# Mutating a nanobody against a ribonuclease P protein

The target was the ribonuclease P protein component from the Parcubacteria group.

Target sequence: MAHSYSLSRGDFKEIEKARFRREHGKLFTLTHGALSAAVSGVKFSCVVSKKVSSKAVERNLIKRRCRAAVLERVPRARGSTALVFYAKKTALGATYAEIKHDIADLLEKSREN

Starting nanobody (the binder), numbered sequentially along the chain: QVKLQQSGGGLVQPGGSLRLSCAASESRFSNADVGWYRQAPGNQRELVATIDKDGNPTYADSVKGRFTISRDNAKNTVYLQMNNLEPGDTAVYYCNLISSLDSDWVQVYWGQGTQVTVSS

This is the structural model for those sequences.
């Protein structure tokens, strides 16, 4: 029971299934949905693949900025909610203000659905 | 499973003070970051203050010098001391606990919220 809501390193496979909804932004794509866990809360991840940048330092900067932007506006969900933000190539070189704006728009769209 | 129990709050006159508490049921509280947020009627929720696992705080500009966040890891509790309260501080206040599950995931747990009303 407790393990059904605990995500592991490999849980990206569940999020990538078609039954989760997607919202498209200029810098990120958000995949989101409810998990079957009993714990109220939000799990989120910011994913920056090597397709965006081959340099780890650049990918980590995008991740840190994405995470900070999400935490400013992270929703208070009644159930267990998963949010995965996938960076697009356009996120490389984006300013923090641009990232914050894109993340805020995506979070607002996820509430409409 | 982590539960966050909030306490404190209530009605206070302008210039008054309140201390909010947020107690976690999880013994690994000391390795987590904690935040306070607020949401006034008709407004978006906003970040008020954070305190990281090492005790380093941050504050929104609107509360700097008036609010102090602190943590007591022995009691798994975070506090928000709110001084010189103004009517614009009226809101429901939420604490959260931010835990990194691994390098790819962040888990956020929320408290139930507590009302703060600043009115004469």
């Amino acid at each position: 029971m407790a393990h059904s809501y605990s995500l592991s390193r490999g849980d990206f496979k569940e999020i990538e299934k078609a039954r989760f909804r997607r919202e498209h932004g200029k810098l990120f794509t958000l995949t989101h949905g409810a998990l079957s866990a009993a714990v109220s809360g939000v799990k989120f991840s910011c994913v920056v693949s090597k397709k965006v940048s081959s340099k780890a330092v650049e990918r980590n900067l995008i991740k840190r900025r994405c995470r900070a932007a999400v935490l400013e506006r992270v929703p208070r969900a009644r159930g267990s909610t998963a949010l995965v933000f996938y960076a697009k190539k356009t996120a490389l070189g984006a300013t923090y203000a641009e990232i914050k704006h894109d993340i805020a728009d995506l979070l607002e769209k996820s509430r409409e659905n | 499973q982590v539960k966050l129990q909030q306490s404190g709050g209530g009605l206070v006159q302008p210039g008054g003070s309140l201390r909010l508490s947020c107690a976690a049921s999880e013994s690994r509280f000391s390795n987590a970051d904690v935040g306070w947020y607020r949401q006034a009627p008709g407004n978006q929720r906003e970040l008020v203050a954070t305190i990281d696992k090492d005790g380093n705080p941050t504050y929104a500009d609107s509360v700097k010098g008036r609010f102090t966040i602190s943590r007591d890891n022995a009691k798994n509790t975070v506090y928000l001391q709110m001084n010189n309260l103004e009517p614009g501080d009226t809101a429901v206040y939420y604490c959260n606990l931010i835990s990194s599950l691994d390098s790819d995931w962040v888990q956020v747990y929320w408290g139930q919220g507590t009302q703060v009303t600043v009115s004469s």

All structures and binding effects described here were computed, and none was measured.

## Step 1: N96D

The first mutation, N96D, put a negative charge on a CDR3 residue that only grazed the target's V74. Predicted affinity was essentially unchanged, so the starting design remained the incumbent, the best so far.

D96 grazed V74 just as the asparagine had, while binder W110 picked up packing against target G41 and V42. Position 96 was probably too peripheral for this swap to matter.

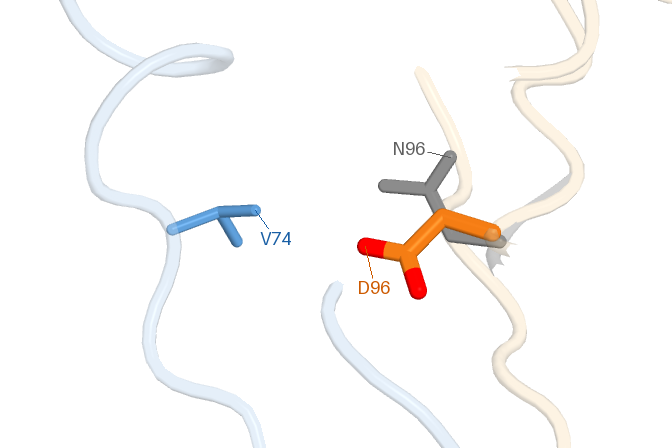
N96D beside target V74, with the old side chain in gray, the new one in orange and target residues in blue. Dashes in these pictures mark polar contacts in a single prediction; some don't hold up in repeat predictions, and the text doesn't count them.

## Step 2: Y109H

Y109H replaced a CDR3 tyrosine that made only glancing contact with S40, in a target loop. The calculation favored the variant, and it became the incumbent.

H109 both packed against S40 and hydrogen-bonded to it. Elsewhere, the binder's framework R45 gained a hydrogen bond to the backbone of target E72. The smaller ring, with its polar nitrogens, may have fitted this loop better than tyrosine did.

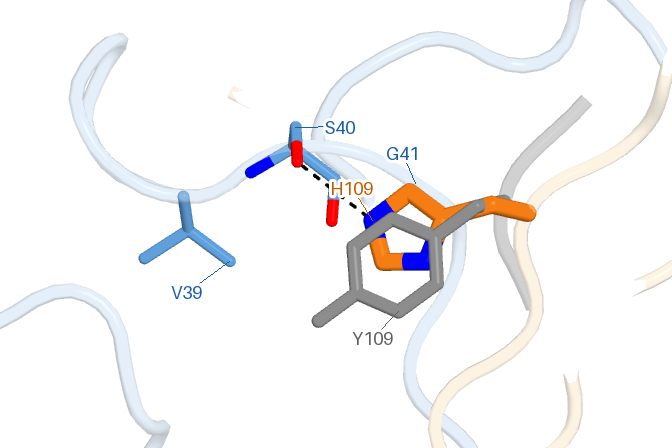
Y109H with target residues V39, S40 and G41.

## Step 3: V108Y

Binder V108, in CDR3, formed a backbone-to-backbone hydrogen bond with V42 on a target strand and packed against V42 and the helix residue L71. V108Y made the design far less likely to bind, by the model, and was discarded.

The variant could not be placed on the target with confidence, so there were no contacts to interpret. Tyrosine was plausibly too large for the hydrophobic space between strand and helix.

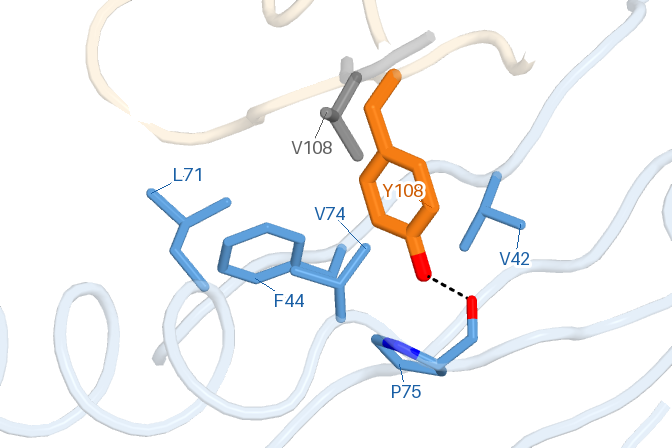
V108Y among target V42, F44, L71, V74 and P75.

## Step 4: V106F

V106F enlarged a CDR3 residue that paired its backbone with the target's F44 and also packed against that residue. Predicted affinity rose, and the mutation joined Y109H in the incumbent.

F106 preserved both interactions and reached R67 on the target helix, while binder I98 made contact with target L71. An aromatic ring can lie against both another ring and an arginine side chain, so it probably covered this surface more fully than valine.

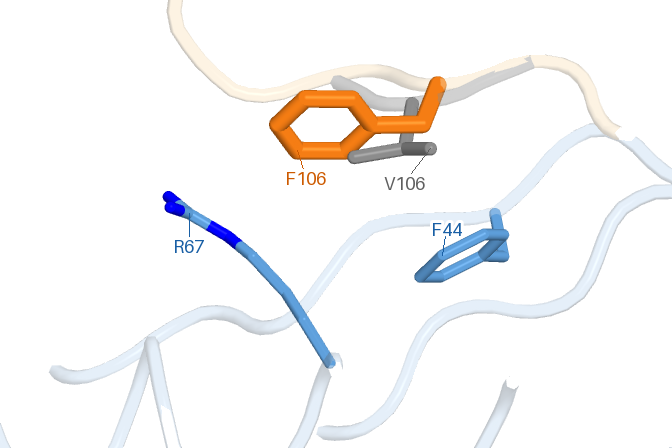
V106F next to target F44 and R67.

## Step 5: V108I

V108I added one carbon to the valine that sat against target V42 and L71. The variant performed about as well as the incumbent in silico and was not adopted.

I108 kept the backbone bond to V42 and packed on target F44 and L71. Binder D104 lost its salt bridge to target R67, and binder H109 lost its hydrogen bonds to target S40. The site apparently tolerated a slightly larger aliphatic side chain without any net benefit.

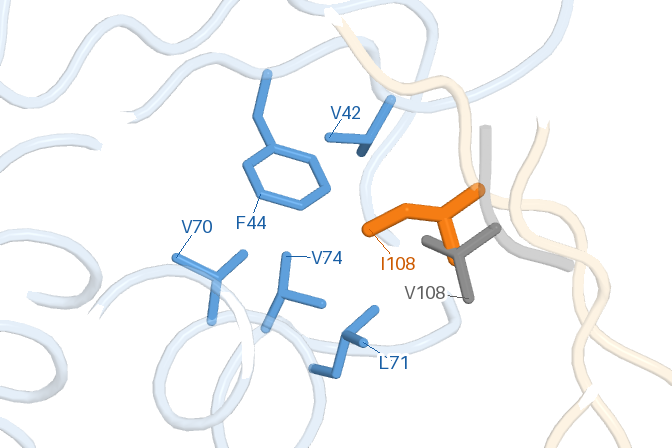
V108I with target V42, F44, V70, L71 and V74.

## Step 6: D104G + V108D

Two CDR3 residues changed in D104G + V108D. D104 had made a backbone hydrogen bond to target S45 and salt bridges to K63 and R67 on the target helix, while V108 had packed on target V42 and L71. The pair was strongly disfavored by the calculation, and the incumbent stood.

No reliable binding geometry emerged. Removing the salt bridges and pushing a charge into a hydrophobic site could each have hurt, and this step could not separate them.

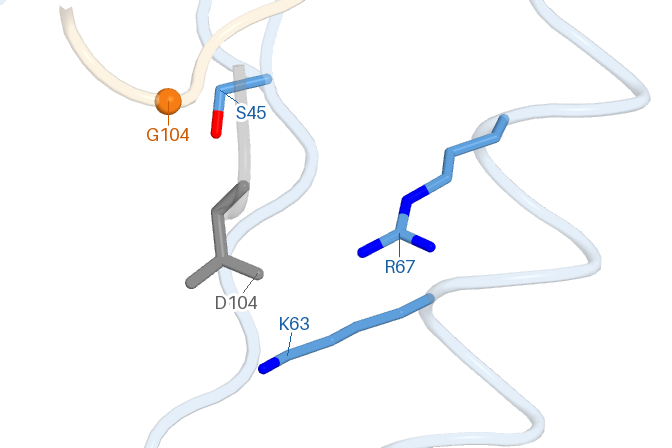
D104G near target S45, K63 and R67, with the variant superimposed on the earlier design's pose.

## Step 7: V108Y

V108Y was tried again, now with F106 present and with the valine still resting on target V42 and L71. Predicted affinity fell sharply, and the mutation was dropped.

Once more the model found no convincing pose. The same result in two backgrounds supported the idea that this site lacked room for tyrosine.

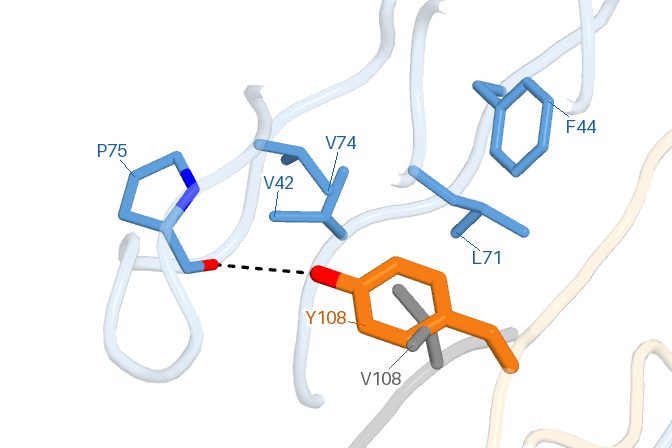
V108Y shown with target V42, F44, L71, V74 and P75.

## Step 8: L101I + D104G

In L101I + D104G, a CDR3 leucine that packed on target K43 became its isomer, and the aspartate that paired with target K63 and R67 lost its side chain. The variant underperformed the incumbent in silico and was set aside.

I101 touched target S6 as well as K43, and binder V2 and Q107 gained contacts with target Y5. G104 retained the backbone bond to target S45 but could form neither salt bridge. That loss was a plausible cause, though a cost from L101I could not be excluded.

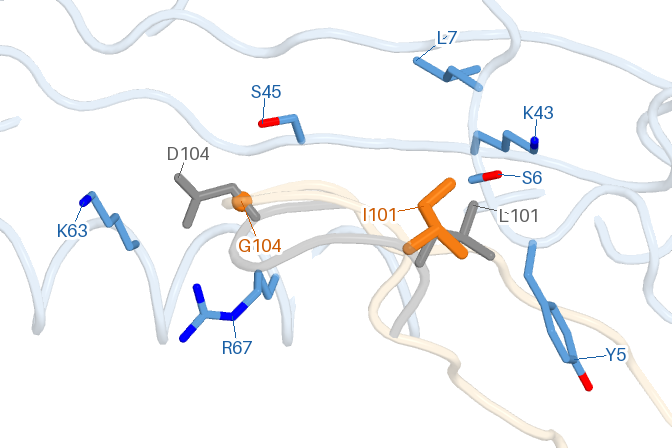
L101I + D104G with target Y5, S6, L7, K43, S45, K63 and R67.

## Step 9: Q107L

The CDR3 residue Q107 hydrogen-bonded to the backbone of target S40 and lay against target K43. With Q107L, the design was less likely to bind, by the model, so the glutamine stayed.

L107 packed on target Y5, G41 and K43, but its side chain could not hydrogen-bond. Among other shifts, binder D104 lost its salt bridge to target R67. The added packing apparently did not make up for the lost polar interactions.

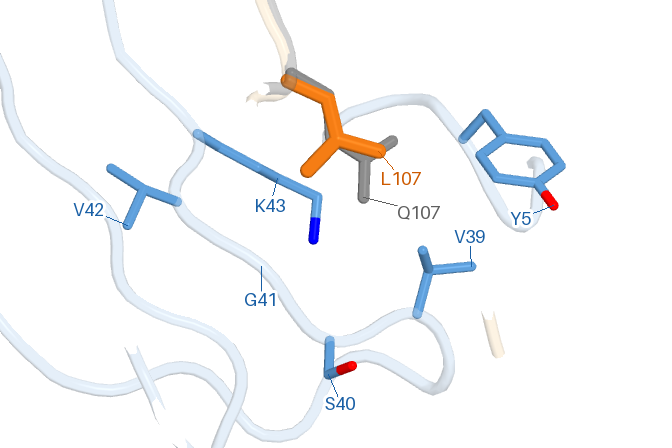
Q107L beside target Y5 and the stretch from V39 to K43.

## Step 10: I98L + S103G

I98L + S103G altered two CDR3 positions: I98 had packed on target L71, and S103 had no consistent contact. The double mutant outperformed the incumbent in silico and replaced it, carrying Y109H and V106F along.

L98 touched both F44 and L71 of the target, and G103 brushed target S45. Binder Q107 gained a hydrogen bond to target K43, and binder V108 gained packing on F44. The D104 salt bridge to target R67 and the H109 hydrogen bonds to target S40 disappeared, so they seemed dispensable here. Better packing by leucine or extra backbone freedom from glycine could explain the gain, but neither mutation was tested alone.

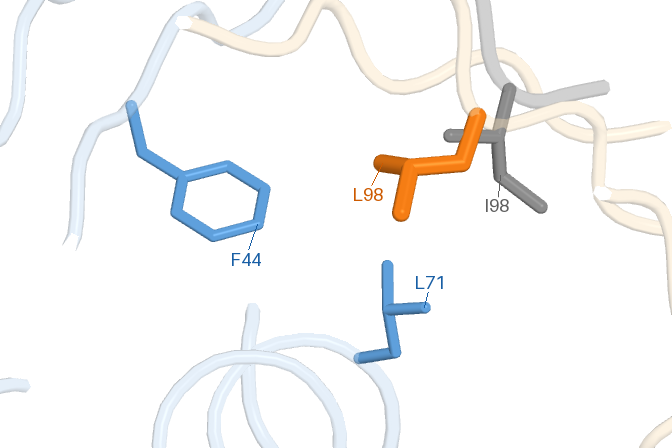
I98L against target F44 and L71.

## Step 11: V108I

V108I was applied to the new incumbent, whose valine touched target V42, F44 and L71. Predicted affinity held about level, and the valine was retained.

I108 made the same packing contacts and the same backbone bond to V42. As in step 5, the extra carbon seemed to fit without adding anything useful.

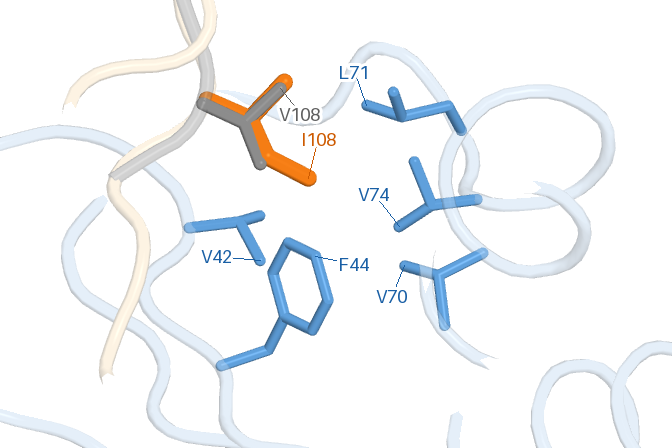
V108I surrounded by target V42, F44, V70, L71 and V74.

## Step 12: D104Y

D104Y put an aromatic side chain in place of the aspartate, which still had its backbone bond to target S45 and its salt bridge to target K63. The calculation disfavored it, leaving the incumbent in place.

Y104 kept only the backbone bond, and binder L101 lost contact with target K43. Together with the glycine variants, this single mutation suggested that a negative charge was useful beside the basic face of the helix.

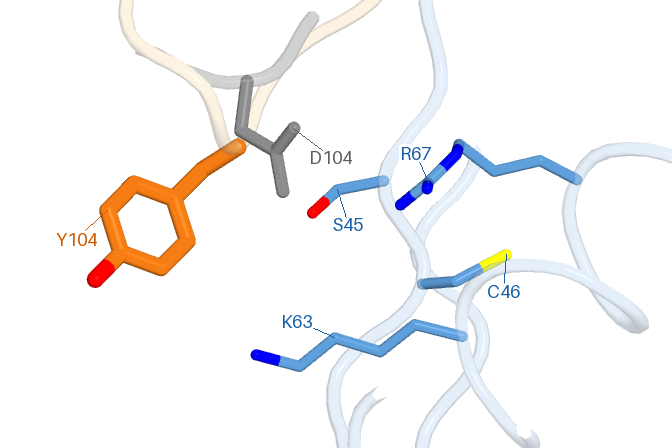
D104Y with target S45, C46, K63 and R67.

## Step 13: F106L

F106L traded the ring that packed on target F44 and R67 for an aliphatic side chain. Predicted affinity fell, and F106 was kept.

L106 had the same partners, including the backbone bond to F44, and binder Q107 gained a hydrogen bond to the backbone of target V42. The contacts therefore did not explain the drop. Since phenylalanine outperformed both valine and leucine, its broad, flat surface may have been what counted.

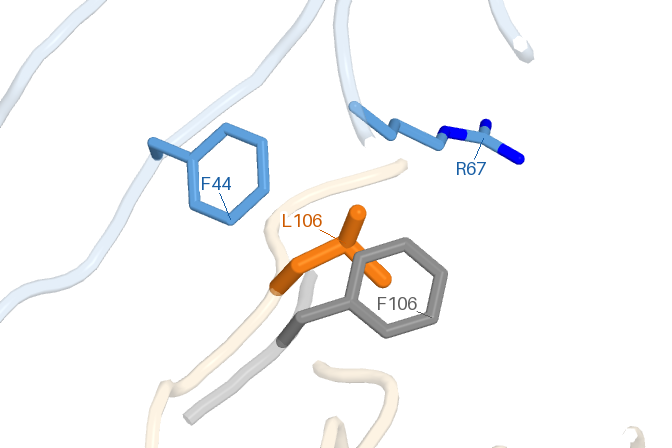
F106L alongside target F44 and R67.

## Step 14: E26W

E26W changed a CDR1 glutamate that had no lasting contact with the target. The variant underperformed in silico and was not carried forward.

W26 made no lasting contact either, so the interface offered no explanation. An indirect effect on loop shape or overall charge was possible.

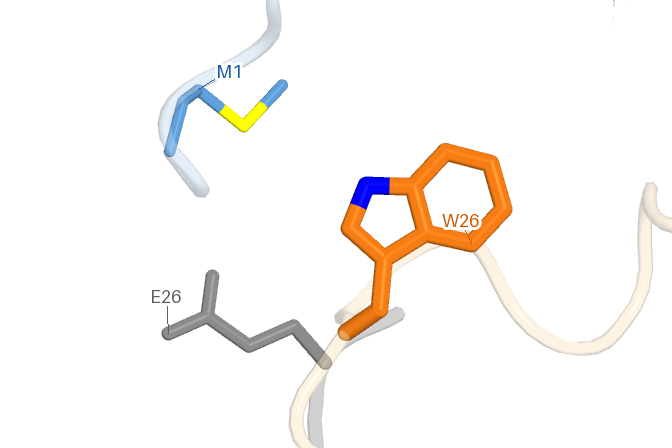
E26W with target M1.

## Step 15: L101N

Binder L101 packed against S6, in a target loop, and K43, on the target strand. L101N left the design less likely to bind, by the model, and the leucine remained.

N101 hydrogen-bonded to S6 but gave up the packing. Binder W105 lost contact with target A82, and binder Q107 exchanged its hydrogen bond to K43 for one to the backbone of target V42. Leucine's nonpolar contact with the lysine was probably worth more than the new polar bond.

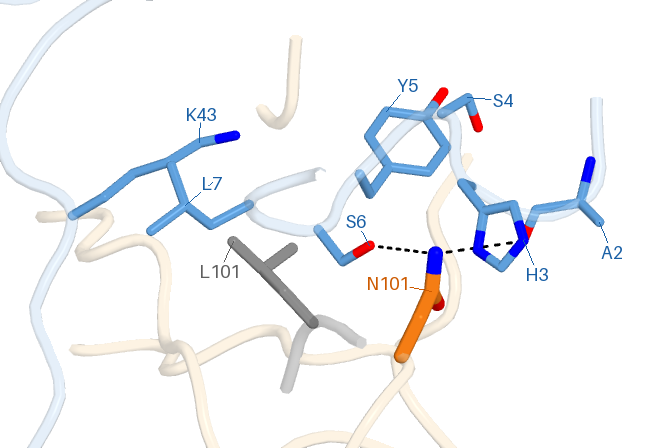
L101N with target residues A2 through L7 and K43.

## Step 16: V108D

V108D, this time alone, placed a carboxylate where valine packed on target V42, F44 and L71. It was heavily disfavored by the calculation and was rejected.

The model gave no trustworthy pose, probably because burying a charge among hydrophobic residues is costly. This mutation by itself could thus have accounted for the large drop in step 6.

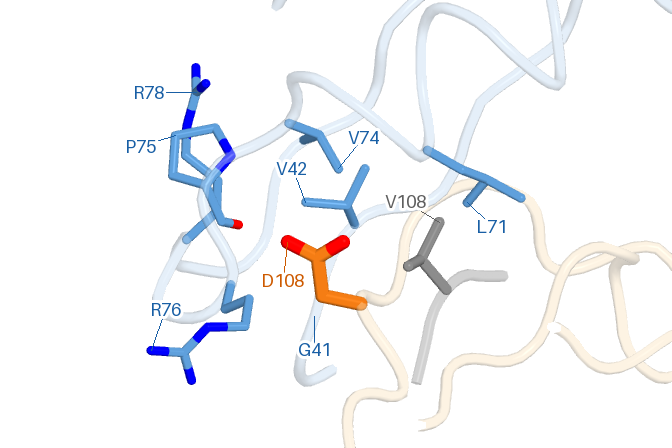
V108D near target G41, V42, L71, V74, P75, R76 and R78, with the variant overlaid on the earlier design's pose.

## The resulting design and what the target wants

The best design was the one from step 10, carrying I98L + S103G + V106F + Y109H. It was far more likely to bind than the starting nanobody, by the model, and its interface was predicted with confidence.

Final sequence: QVKLQQSGGGLVQPGGSLRLSCAASESRFSNADVGWYRQAPGNQRELVATIDKDGNPTYADSVKGRFTISRDNAKNTVYLQMNNLEPGDTAVYYCNLLSSLDGDWFQVHWGQGTQVTVSS

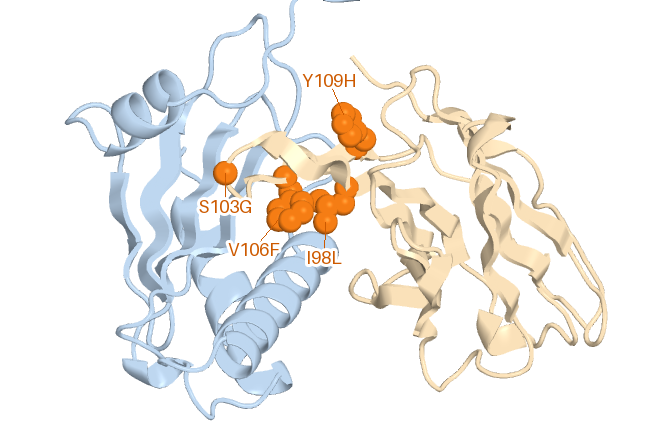
The final complex, with the target in pale blue, the binder in pale orange and the side chains that differ from the start as orange spheres.

The predictions favored a CDR3 running along the target strand from V42 to S45, held by backbone hydrogen bonds from binder positions 104, 106 and 108. Binder W105 packed broadly on target L7, F12, A82, V84 and that strand. In the framework, Y37, R45 and L47 engaged the target around L71 and E72, while Y94 and W110 met target R76. Neither W105 nor these framework residues were mutated, so their importance was inferred from contacts alone.

For side chains, the calculation favored an aromatic ring at binder position 106, against target F44 and R67, and valine or isoleucine at 108. It also preferred an acid at 104 near target K63, leucine at 101, a hydrogen-bonding glutamine at 107 and histidine over tyrosine at 109. L98 and G103 were favored as a pair.

The clearest things to avoid, by these predictions, were tyrosine or aspartate at 108. Smaller predicted losses came from removing the charge at 104, the ring at 106, the nonpolar side chain at 101 or the amide at 107, and from placing tryptophan at 26.